# Antibody variants against the hemerythrin-like protein PA1673

The antibody Fv covers a largely helical surface of the hemerythrin-like protein PA1673 from Rhodospirillales, where exposed leucine and valine side chains lie among basic and acidic residues. All structures and changes in binding described here are computed predictions, not measurements.

Target sequence: MTVIEWSNELKLGVPAMDAEHRHLLKLTNDFLTAARENAAFARLTLILGELIARTRIHFQAEETLLDRAGYPGLAGHRAEHGRLLVEAQRLYERFQTLDAAPEHDDLASRTLTLEAAKFLQRWLVDHILADDRPYRPYVSHLT

Starting design: VH: QVQLVQSGAEVKKPGASVKVSCKAFGYTFTDHFIHWVRQAPGQGLEWVGWIFPDLGVPNYAQKFQGRVTMTRDTSISTAYMELSRLRSDDTAVYYCARDEFLWDSLDIWGQGTMVTVSS VL: DIQMTQSPSSVSASVGDRVTIACRASESIRPFLNWYQQRPGKAPQLLIYAAYRLQSGVPSRFSGSGSGTDFTLTINSLQPEDFATYYCQQRTFYSSTFGGGTKLEIK

This is the structural model for those sequences.
């Protein structure tokens, strides 16, 4: 499982958002590293829970910024945020269910971990590049 | 140089099995999915499944459930696909391809292995 | 499963032409749509990933666009080496689907 390196391609040029994206990337990389090192499943579940909670806060802050900027795509952006959070929450519930089992299949837990790693790697980078980058022209003047 | 090198062409009778190998070079074999994709003569591409070599976890297209087995040997960086109870409509070129982990794209392809099933 | 419908199935064009190939998903998908080129007798090669990103070494006359259900590959100023079959692809963790292909032939 490969960690995601921060790059200029991911940079929006909006300092507050770039800082939050770097923090989410760090949490994502914490999960990927723990997964590669076969950390206890309870630890993976905790990291995933923290990532989702931090993502909700980030999405709310981002939507407030876009509303203030008059971004015409805000409704679509909110809808995409909602969809991403529903997907992440469903994945987290599967982790919680498996973590709560008295004894769980090692292969099942490792396979679910792999699915989560693929989901997390893609969703953050894809969201920044596909959903967030288009709003740059509308917020660059707000500093 | 990143590449995938597959085993040679096979001619099989209906009802037999075939096992195709795919050896990886130039990258960390356990970090990437290996997909298998086939192409019947004059036809399009058909996904057969993937394996994640680090875990040995396979996943198969519904059409091939019960007839396909994907395995690997991490000591020689080699993936395998075995297809059993062969039929004439299994005649195809079978490709292995590396999944670029971040983007789910097949960025490196093997040369293909022709499997001919004829009575 | 998500179905991928590719159109047209074949197209005849001349060197220097602009060609557009469409790929439609049966439901909205993330921008993990990929495009491949397959020359006769060769393995497919990745052209475009994430709907619009050019793979390393791919000429800038190729471009991809689209989101949701509708995706497009555009080739500007066709060259002799561009006469091939083109496939779109999407995948989830558990499945992958190719379009039926578009054969680009010399007129």

Residues are numbered sequentially along each chain, not by an antibody scheme.

## Light Phe93 to Thr

With light Phe93 to Thr, predicted binding weakens sharply. The CDR-L3 phenylalanine rests against target Leu114, Glu115 and Lys118, whereas the mutant cannot be placed reliably on the target. A small, polar threonine probably cannot cover the patch that the ring does.

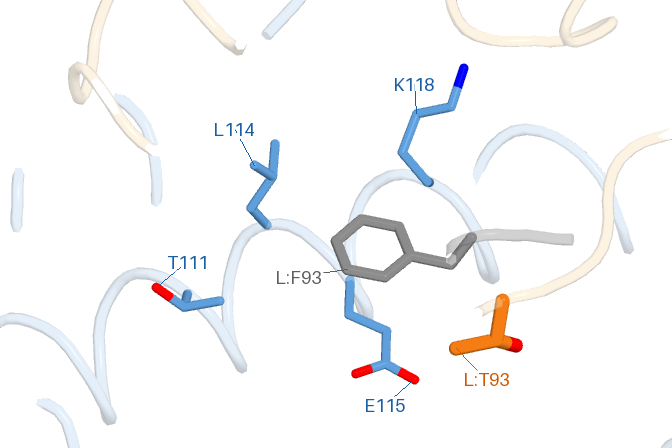
Light Phe93 to Thr, overlaid on the earlier pose, with the old side chain gray, the new one orange, and target Thr111, Leu114, Glu115 and Lys118 blue. Throughout, dashed lines are the polar contacts of just the one model drawn; the discussion ignores those that don't recur across predictions.

## Light Tyr52 to Phe

For light Tyr52 to Phe, predicted binding stays put. The CDR-L2 tyrosine only grazes target Leu129, and phenylalanine makes no lasting contact, although light Arg91 gains a backbone hydrogen bond to target Arg122. The hydroxyl appears dispensable, but the replacement is not kept.

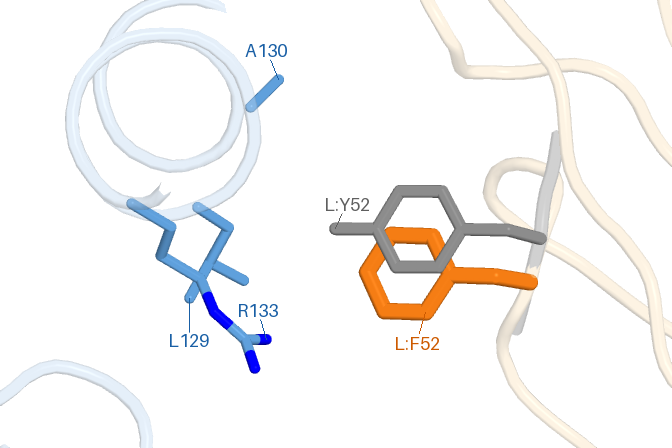
Light Tyr52 to Phe, with target Leu129, Ala130 and Arg133.

## Heavy Asp104 to Glu

When heavy Asp104 to Glu is modeled, the complex is strongly destabilized. The CDR-H3 aspartate forms salt bridges with target Lys118 and Arg122, while the mutant finds no dependable binding orientation. Glutamate retains the charge, so its extra methylene may misplace the carboxylate.

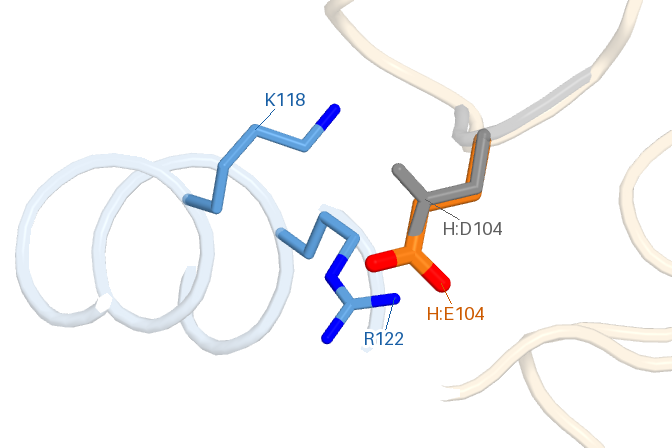
Heavy Asp104 to Glu, overlaid on the earlier pose, with target Lys118 and Arg122.

## Heavy Val57 to Tyr and light Tyr94 to His

Applied together to the best design so far, heavy Val57 to Tyr and light Tyr94 to His are predicted to disfavor binding strongly. Beforehand, the CDR-H2 valine brushes target Leu107 and Thr111, and the CDR-L3 tyrosine hydrogen-bonds to target Glu115. The mutant's placement is uncertain. Crowding by the new tyrosine or loss of that bond could be responsible, but the effects cannot be separated.

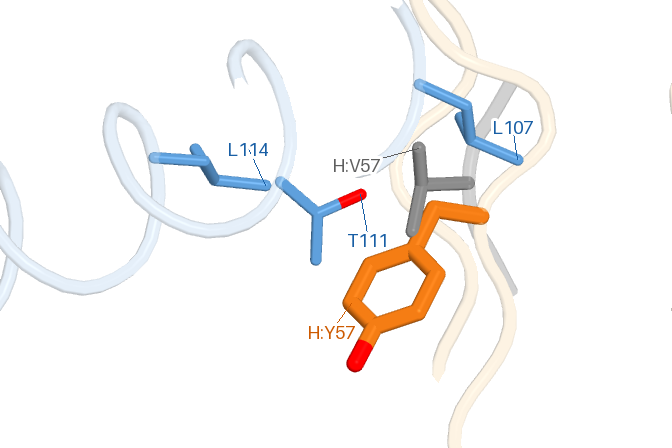
Heavy Val57 to Tyr, with target Leu107, Thr111 and Leu114.

## Light Pro31 to Phe and light Thr92 to Gly

The net result of light Pro31 to Phe with light Thr92 to Gly is improved predicted binding. In CDR-L1, phenylalanine lies against target Asp126 and Ala130, as proline does. In CDR-L3, glycine just reaches target Arg122, where threonine has no stable contact.

Heavy Trp50, Phe52 and Val57 gain contacts with target Leu114, Met1 and Thr111, respectively, while heavy Phe101 leaves target Leu114. This suggests that the interface resettles, though neither replacement can take the credit alone. Both are carried forward.

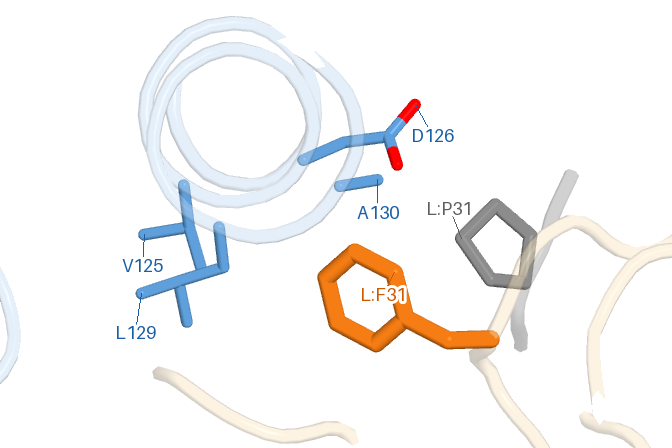
Light Pro31 to Phe, with target Val125, Asp126, Leu129 and Ala130.

## Light Phe32 to Trp

With light Phe32 to Trp, predicted binding improves greatly. This CDR-L1 position keeps its packing against target Arg122 and Asp126, and adds contact with target Val125 and a hydrogen bond to Asp126. The indole offers a broader face and an NH donor, which plausibly suit this partly nonpolar, partly acidic patch. The replacement is kept.

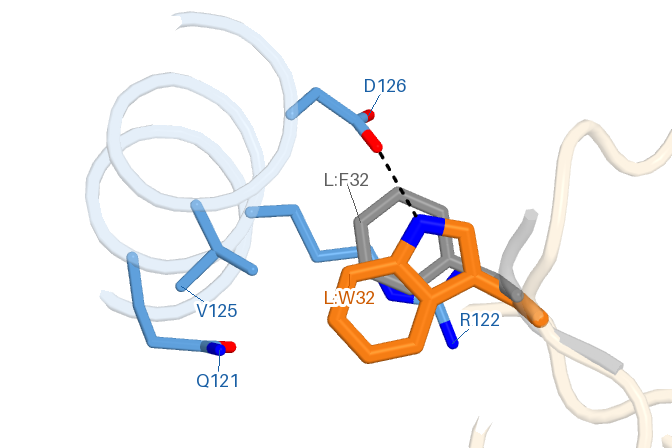
Light Phe32 to Trp, with target Gln121, Arg122, Val125 and Asp126.

## Light Phe93 to Asn

For light Phe93 to Asn, predicted binding goes down. Asparagine gives up the packing against target Leu114, Glu115 and Lys118 and merely skims target Arg122, which now also lies near the like charge of light Arg91. As with threonine, loss of the ring is the likely cost, and phenylalanine stays.

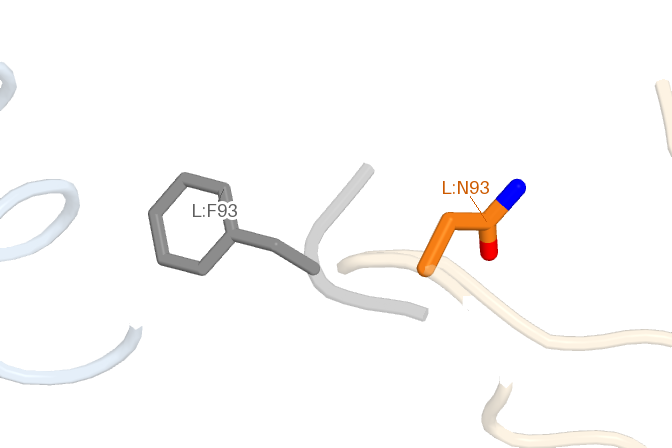
Light Phe93 to Asn, with the earlier binder overlaid on the new pose.

## Light Trp32 to Thr

When light Trp32 to Thr is modeled, the complex is greatly destabilized. Threonine retains only a glancing contact with target Arg122, losing the packing against target Val125 and Asp126 along with the hydrogen bond. Heavy Trp50 and Phe52 also lose contacts. Threonine seems too short to span this site, so tryptophan remains.

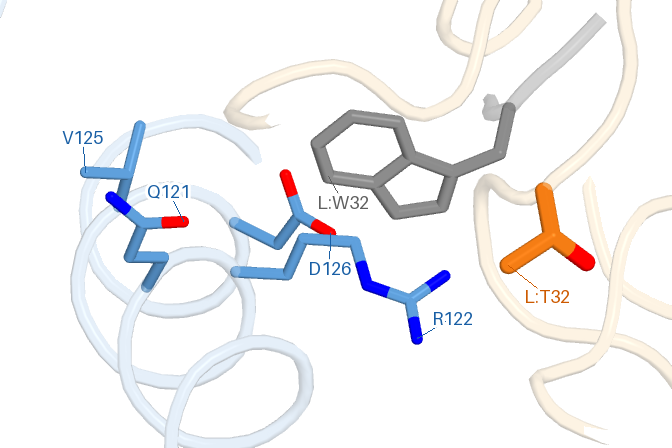
Light Trp32 to Thr, with target Gln121, Arg122, Val125 and Asp126.

## Light Arg30 to Lys

Applied to the best design so far, light Arg30 to Lys is predicted to be binding-neutral. Either CDR-L1 side chain forms salt bridges with target Glu80, Asp126 and Asp131, suggesting that charge matters more than the group carrying it. Lysine avoids a close approach to target Arg83 without evident benefit, and arginine is retained.

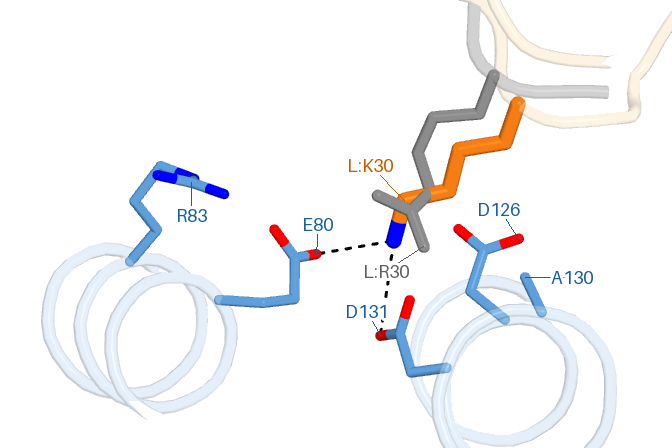
Light Arg30 to Lys, with target Glu80, Arg83, Asp126 and Asp131.

## Heavy Asp54 to Asn

The outcome for heavy Asp54 to Asn is better predicted binding. The CDR-H2 aspartate makes only marginal contact with target Met1 and Arg36, whereas asparagine hydrogen-bonds to the Arg36 backbone. Nearby, heavy Asp31 gains packing and a backbone hydrogen bond with target Met1. Unlike a carboxylate, the amide can donate a hydrogen bond, which may explain the gain. The replacement is carried forward.

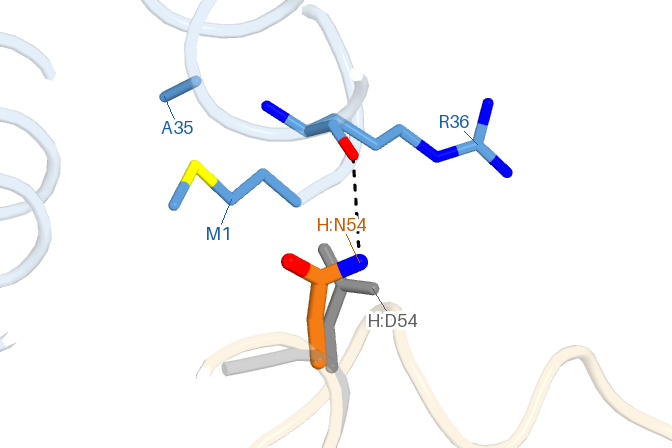
Heavy Asp54 to Asn, with target Met1, Ala35 and Arg36.

## Light Tyr94 to Trp

With light Tyr94 to Trp, predicted binding holds steady. The hydrogen bond to target Glu115 gives way to packing against target Thr111 and Glu115. The exchange appears roughly even, and tyrosine stays.

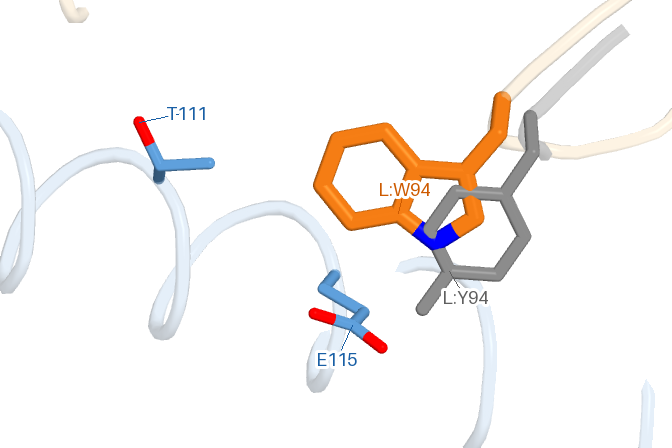
Light Tyr94 to Trp, with target Thr111 and Glu115.

## Heavy Thr30 to Met

For heavy Thr30 to Met, computed binding is essentially unchanged. Both side chains at this CDR-H1 position only brush target Met1, so the longer one apparently finds nothing more to grip. It is not adopted.

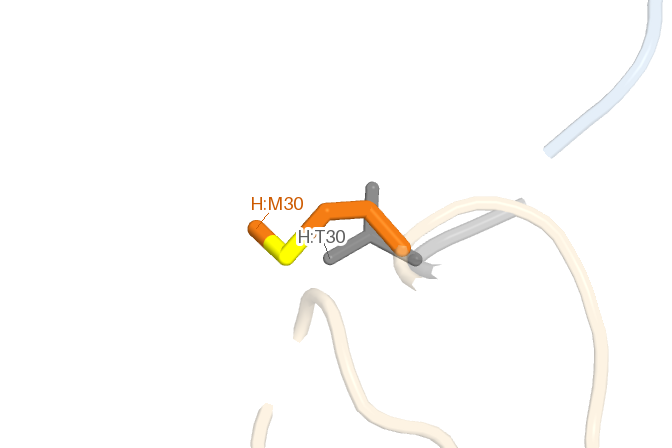
Heavy Thr30 to Met in close-up.

## Light Phe93 to Ile

When light Phe93 to Ile is modeled, the complex is destabilized. Isoleucine sits against target Arg122 instead of Leu114, Glu115 and Lys118, and light Arg91 again approaches that target arginine. Together with the threonine and asparagine mutants, this suggests that hydrophobicity alone cannot replace the ring's reach and flat shape. Phenylalanine is retained.

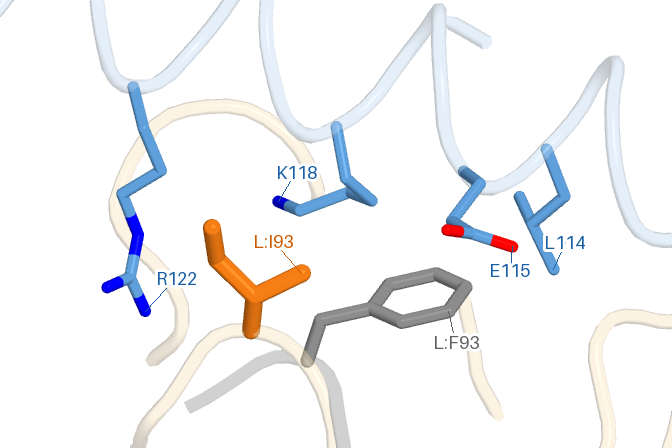
Light Phe93 to Ile, with target Leu114, Glu115, Lys118 and Arg122.

## Heavy Phe33 to Leu and heavy Trp103 to Phe

Applied to the best design so far, heavy Phe33 to Leu and heavy Trp103 to Phe strongly disfavor predicted binding. In CDR-H1, packing against target Leu114 and Lys118 dwindles to a faint contact with Leu114. In CDR-H3, the new phenylalanine still meets target Val125 and adds target Leu129. Heavy Leu55 also loses target Leu114. Poorer coverage of that leucine is a plausible cause, but neither replacement is tested alone, and neither is kept.

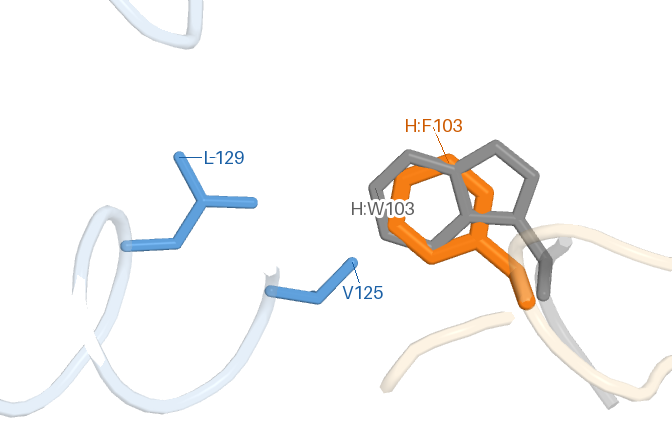
Heavy Trp103 to Phe, with target Val125 and Leu129.

## The final design and its interface

The best design overall combines light Pro31 to Phe, light Phe32 to Trp, light Thr92 to Gly and heavy Asp54 to Asn. Its predicted binding is far better than that of the starting design, and its interface is modeled with confidence.

Final design: VH: QVQLVQSGAEVKKPGASVKVSCKAFGYTFTDHFIHWVRQAPGQGLEWVGWIFPNLGVPNYAQKFQGRVTMTRDTSISTAYMELSRLRSDDTAVYYCARDEFLWDSLDIWGQGTMVTVSS VL: DIQMTQSPSSVSASVGDRVTIACRASESIRFWLNWYQQRPGKAPQLLIYAAYRLQSGVPSRFSGSGSGTDFTLTINSLQPEDFATYYCQQRGFYSSTFGGGTKLEIK

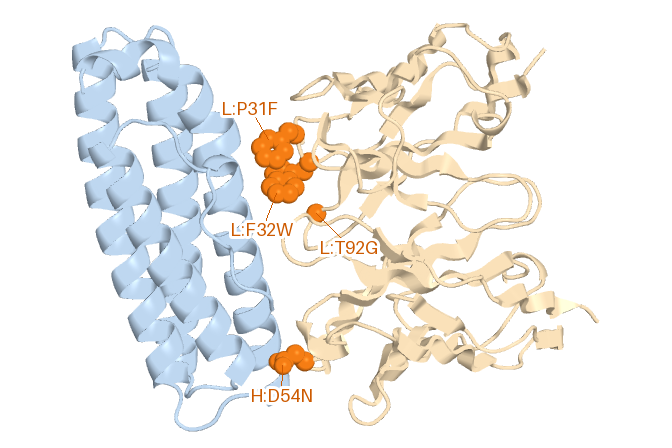
The final complex, with the target pale blue, the binder pale orange and the side chains that differ from the start as orange spheres.

The predictions favor aromatic coverage of the target helix running through Leu114 to Asp126. Tryptophan is preferred at light 32, where it both packs and hydrogen-bonds, and phenylalanine at light 93, which shares target Leu114 and Lys118 with heavy Phe33. Light Phe31 and Gly92 are supported only as a pair.

Around these rings, the models favor a short acid at heavy 104 for target Lys118 and Arg122, and an amide at heavy 54 for the target Arg36 backbone. They accept arginine or lysine at light 30, facing the target's acidic cluster, and tyrosine or tryptophan at light 94. They argue against removing the ring at light 32 or 93, lengthening heavy Asp104, shrinking heavy Phe33 and Trp103 together, or pairing heavy Tyr57 with light His94.